# Reading a minibinder interface on 40S ribosomal protein S12

A tyrosine is the only aromatic residue at this site on 40S ribosomal protein S12, a component of the small ribosomal subunit. It belongs to a mostly helical surface where leucines and valines lie among charged side chains.

Target sequence: MADDEPVETEEQPQVPAEGGVMDLNSALKQALKKALIHDGVARGVREAVKALDRRQAHLCILAQDCDSAEYVRLVEALAQESGIKIVKVPDGKTLGEWVGLCKLDREGKPRKVVKCSCAVIKDWGEQSEAKNFLSEQLASS

Starting minibinder: GPFTEAERRLFRSLLRRIRRNPTLETVREAYEEAVASGNPFLILLFGILLEMARRDLERAMVVADYMLRAAEAEEARRRAQ

The 81-residue binder meets the target mainly through helices 3 and 4. Every structure and every effect on binding here comes from computational prediction, and none is measured. Each mutant is compared with the parent sequence, meaning the best design so far.

## The N-terminal loop and helix 4

The first mutant, F3->R/R59->Q, is predicted to be tolerated. Binder R3 forms a salt bridge with target E70, while Q59 loses the arginine's bridges to target D53 and E81. The pose shifts and binder R55 picks up target E81, which may compensate. A tie like this leaves the parent sequence unchanged.

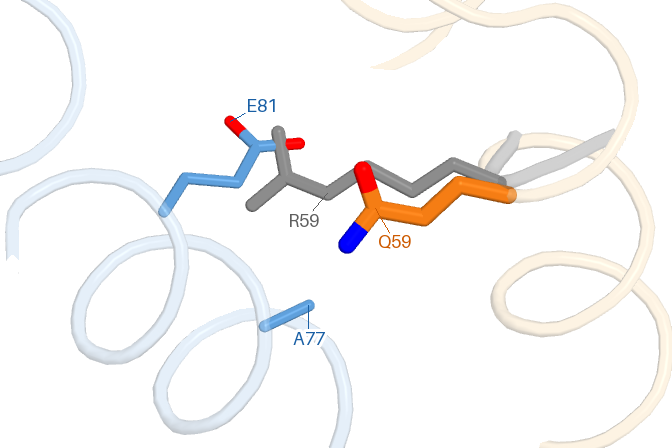
R59->Q near target A77 and E81, with the old binder laid onto the new pose (old side chain gray, new orange, target blue). Throughout, dashed lines are the polar contacts of just the one model drawn; a bond that most other predictions lack is treated as absent in the text.

F3->K/E74->Y also comes out level by the score. Binder position 3 gives up its packing on target E70, while the new tyrosine lies against target R73, so a loss and a gain may cancel.

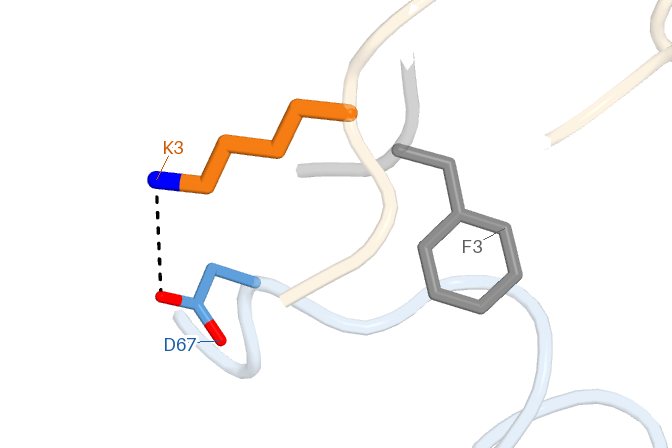
F3->K with target D67, the old binder overlaid on the new pose.

M67->R is predicted to be severely damaging. Binder M67, on helix 4, rests on target L74, and the mutant cannot be placed reliably. The likely problem is a charge pushed against a hydrophobic surface.

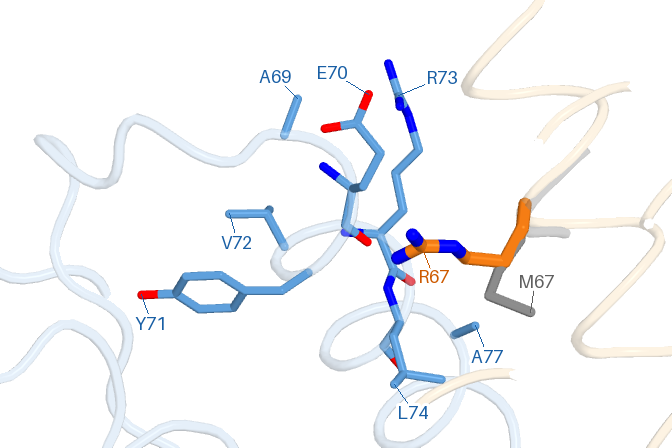
M67->R near target R73, L74 and A77, laid onto the earlier pose.

With F3->R/A70->Q, the prediction hardly moves. Binder R3 hydrogen bonds to the backbone of target D67 and touches S68 through E70, while binder Q70 meets target R73 as the alanine did. The extra loop contacts bring no net benefit.

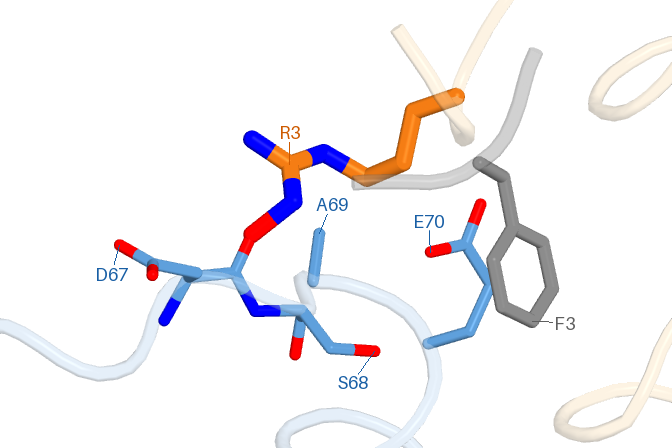
F3->R beside target D67, S68, A69 and E70.

## Helix 3, the acidic patch and outlying positions

F41->M is tolerated in the prediction. On binder helix 3, the phenylalanine covers target E70 and Y71; methionine keeps Y71, and binder L45 takes over E70. A flexible hydrophobic side chain apparently can stand in for the ring.

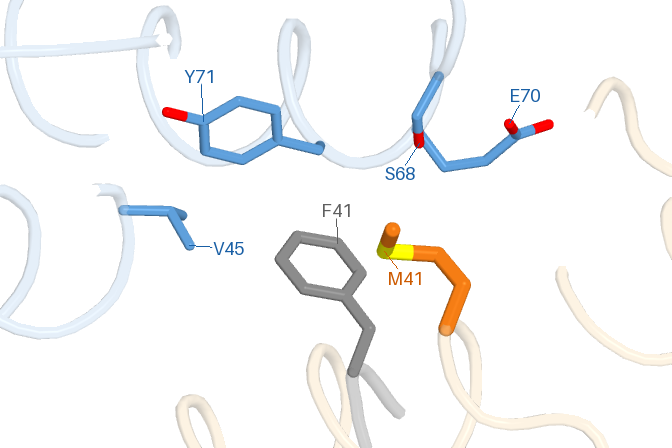
F41->M among target V45, S68, E70 and Y71.

N21->D makes no real difference by the score. Neither residue at this binder loop position holds a contact with the target, and a new salt bridge elsewhere, from binder E74 to target R73, brings no evident gain.

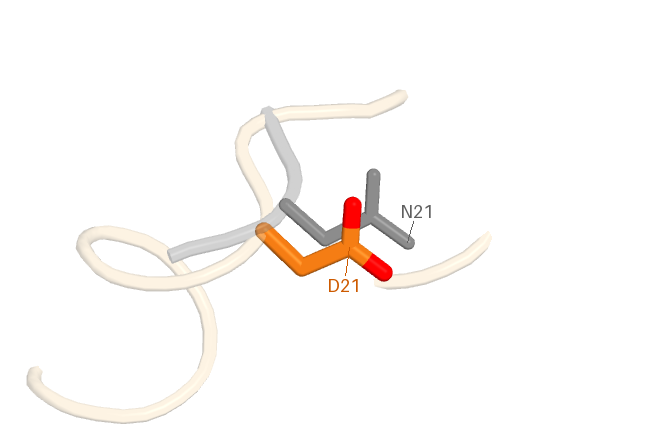
N21->D, with no target residue close enough to draw.

I48->A/R59->D is far inferior by the score, and its binding mode is uncertain. In the parent sequence, I48 lies against target V49 and D53, and R59 pairs with target D53 and E81. Aspartate would plausibly repel those acids and alanine would remove packing, but the two effects cannot be separated.

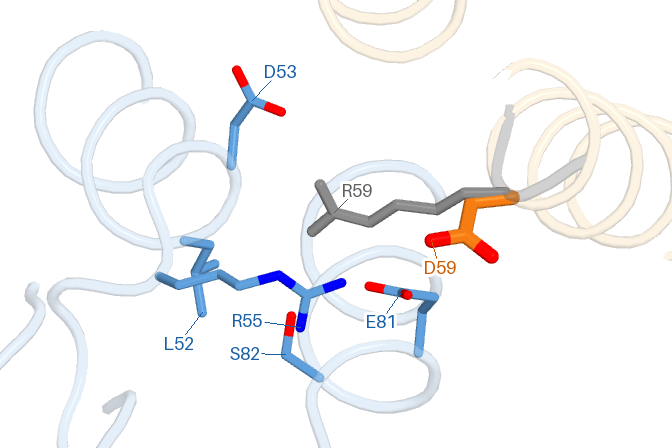
R59->D near target D53 and E81, laid onto the earlier pose.

R59->K is predicted to be tolerated. Lysine keeps the salt bridge to target E81 but loses the links to D53. Taken with the glutamine mutant, this suggests that the arginine's full network is dispensable.

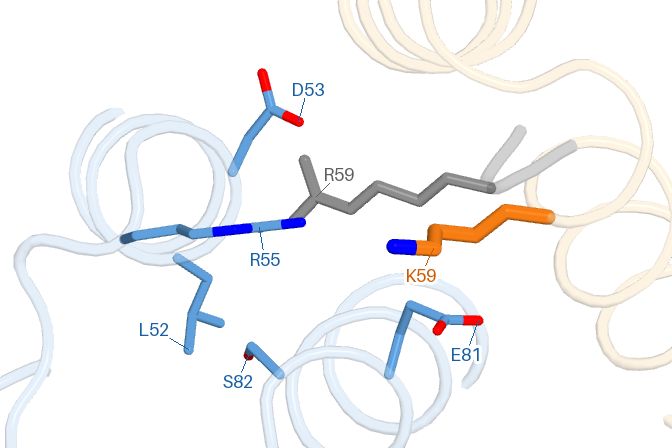
R59->K with target L52, D53, R55, E81 and S82.

A64->S ties with the parent sequence. This helix 4 position has no lasting target contact before or after, and the small hydroxyl seems easily accommodated.

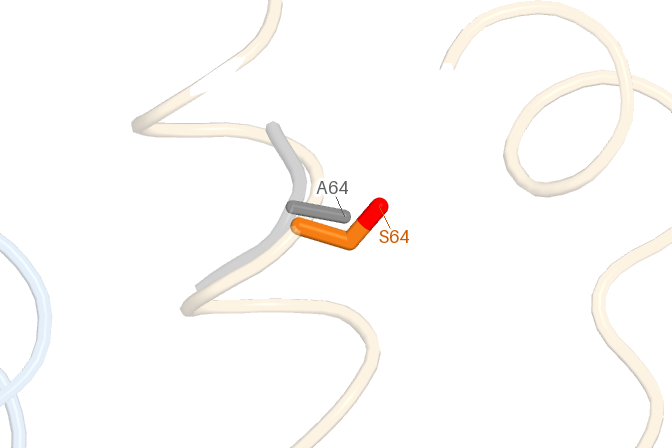
A64->S, with no target residue in drawing range.

For L44->V/A71->Y, the predicted effect is neutral. The shorter valine on helix 3 only grazes target R46, where leucine packed. The binder's new tyrosine on helix 4 just brushes target E70 and R73.

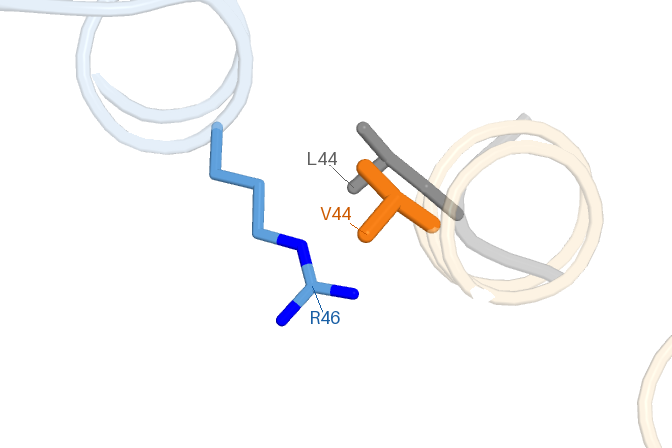
L44->V beside target R46.

R54->K is likewise tolerated by the score. The replacement preserves the charge at a helix 3 position where neither side chain engages the target.

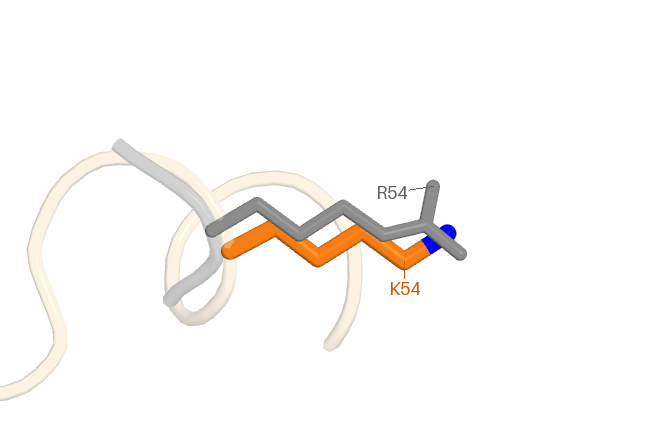
R54->K, with no target residue near enough to show.

## Helix 4 and the hydrophobic center

F3->Y/Y66->L is predicted to be advantageous and becomes the parent sequence. Binder Y3 adds target A69 to the contact with E70. On helix 4, L66 keeps target A77 and Q80 but lets go of E76. Broader loop packing may help, although this mutant isolates neither replacement.

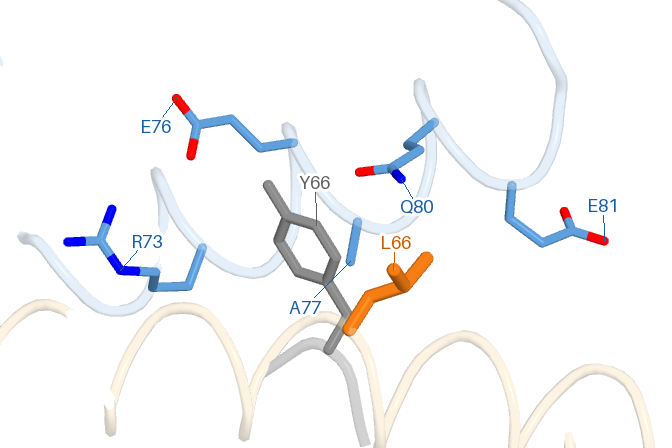
Y66->L near target E76, A77 and Q80.

A71->Y, on that new parent, is far superior by the score and is carried forward. The alanine only skimmed target R73 and the tyrosine makes no consistent contact, so direct packing does not explain the gain. The effect may be indirect: binder F41 and L44 now reach target L74, and L44 also reaches V49, while some contacts with target S68 and E70 disappear. The same replacement gave no gain alongside L44->V, so its value may depend on leucine at 44 or on the newer background.

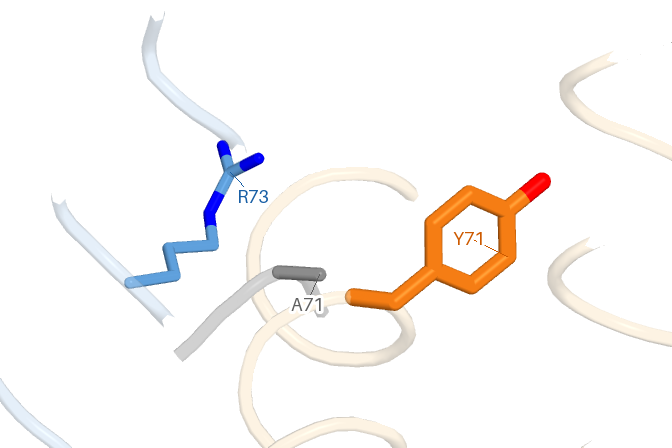
A71->Y with target R73.

Y3->N/L44->V is inferior by the score. Binder N3 largely loses target E70, and V44 retains target R46 and Y71 but falls short of V49 and L74. Binder E7 also approaches the like-charged target E70. Thinner hydrophobic packing is a reasonable explanation, but either replacement could be responsible.

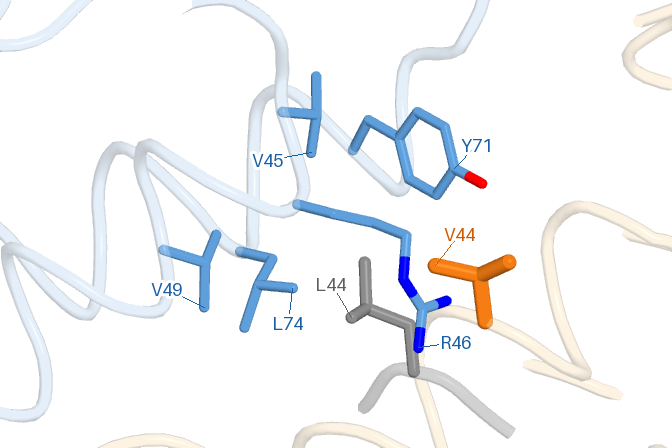
L44->V among target R46, V49, Y71 and L74.

P40->V is predicted to be strongly damaging. Both residues make only glancing contact with target Y71, yet binder F41 and L44 lose target L74, and L44 loses V49. These are the very contacts that arrived with A71->Y. Proline often suits the start of a helix, and here it may position helix 3 for that packing.

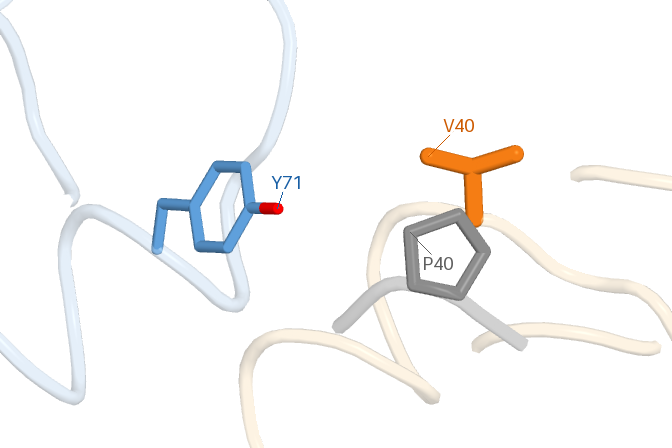
P40->V beside target Y71.

Y3->L/I48->T comes out superior by the score and is the new parent sequence. Binder L3 still lies on target E70, and T48 on target V49, so the contacts leave the gain unexplained. Threonine keeps isoleucine's branched shape with more polarity, which might suit a spot near target D53, but the credit belongs to the pair.

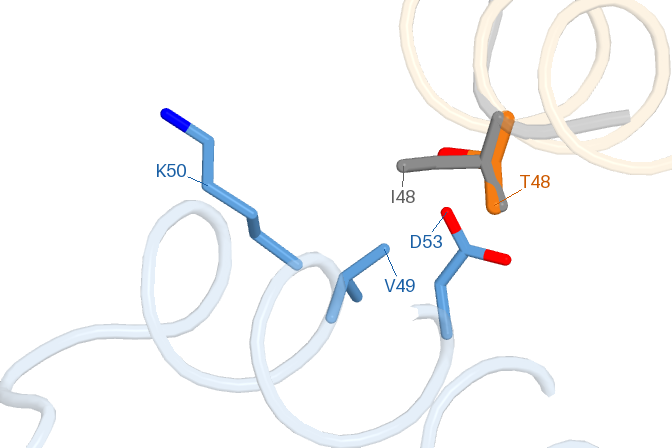
I48->T with target V49, K50 and D53.

## Along the target helix from R73 to E81

The reversion L66->Y is predicted to be tolerated. Tyrosine regains target E76 and keeps A77 and Q80, with no net benefit, so leucine stays. This hints that F3->Y mattered more in the earlier pair, though the background has since changed.

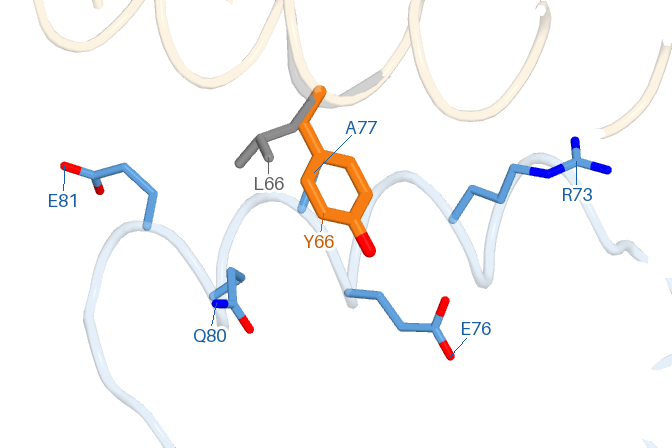
L66->Y near target E76, A77 and Q80.

N39->E/V62->A leaves the prediction about where it was. Binder loop position 39 stays clear of the target, and A62 loses most of the valine's contact with target E81, which therefore looks expendable.

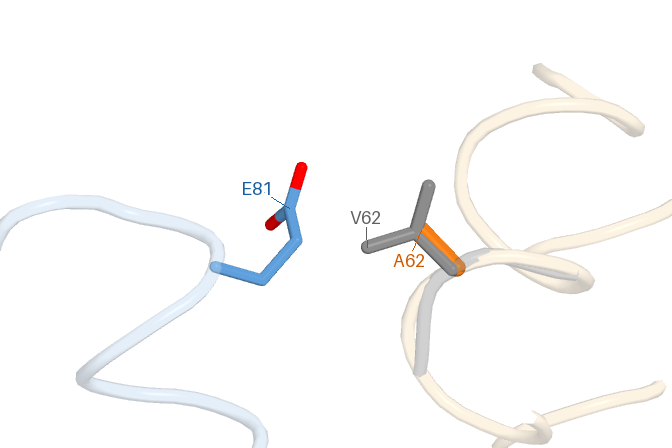
V62->A beside target E81.

M67->G/E74->R is far inferior by the score. Glycine removes the side chain that covered target R73, L74 and A77, and may also destabilize helix 4. At binder position 74, a salt bridge with target R73 gives way to two neighboring positive charges. Binder F41 and L44 lose contacts too. Both replacements could contribute.

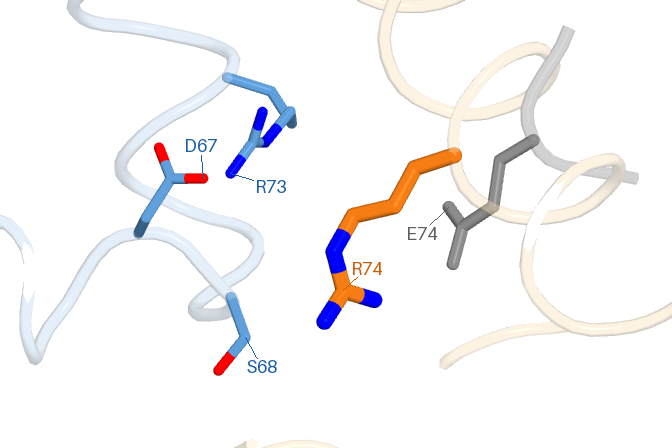
E74->R with target D67, S68 and R73.

## The interface as a whole

The best design is the Y3->L/I48->T mutant, which differs from the start by F3->L/I48->T/Y66->L/A71->Y. It is far superior to the start by the score, and its interface is predicted with confidence.

Final sequence: GPLTEAERRLFRSLLRRIRRNPTLETVREAYEEAVASGNPFLILLFGTLLEMARRDLERAMVVADLMLRAYEAEEARRRAQ

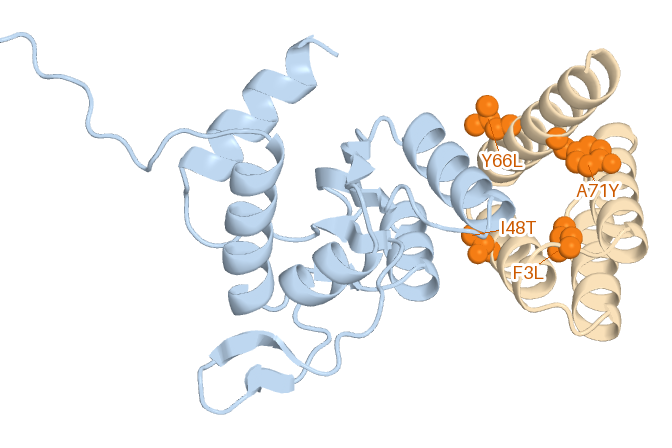
The final complex, target pale blue and binder pale orange, with side chains that differ from the start as orange spheres.

The predictions favor hydrophobic coverage of target V49, Y71, L74 and A77, supplied by binder F41, L44 and M67. Position 41 suits a large nonpolar side chain, position 44 appears to benefit from leucine's reach, and position 67 is best left as methionine. Binder P40 and Y71 matter greatly despite little direct contact, possibly by supporting this packing.

Around that center, the favored design has complementary charges: binder R55 and R59 pair with target D53, R59 also with target E81, and binder E74 with target R73. Leucine at binder position 3 and threonine at 48 are favored together, while 66 accepts leucine or tyrosine and 59 accepts lysine.

The clearest replacements to avoid are M67->R and P40->V. The predictions also disfavor I48->A/R59->D, M67->G/E74->R and Y3->N/L44->V. Each of these pairs trims hydrophobic side chains at the interface, and the first two also set a charge against its like on the target.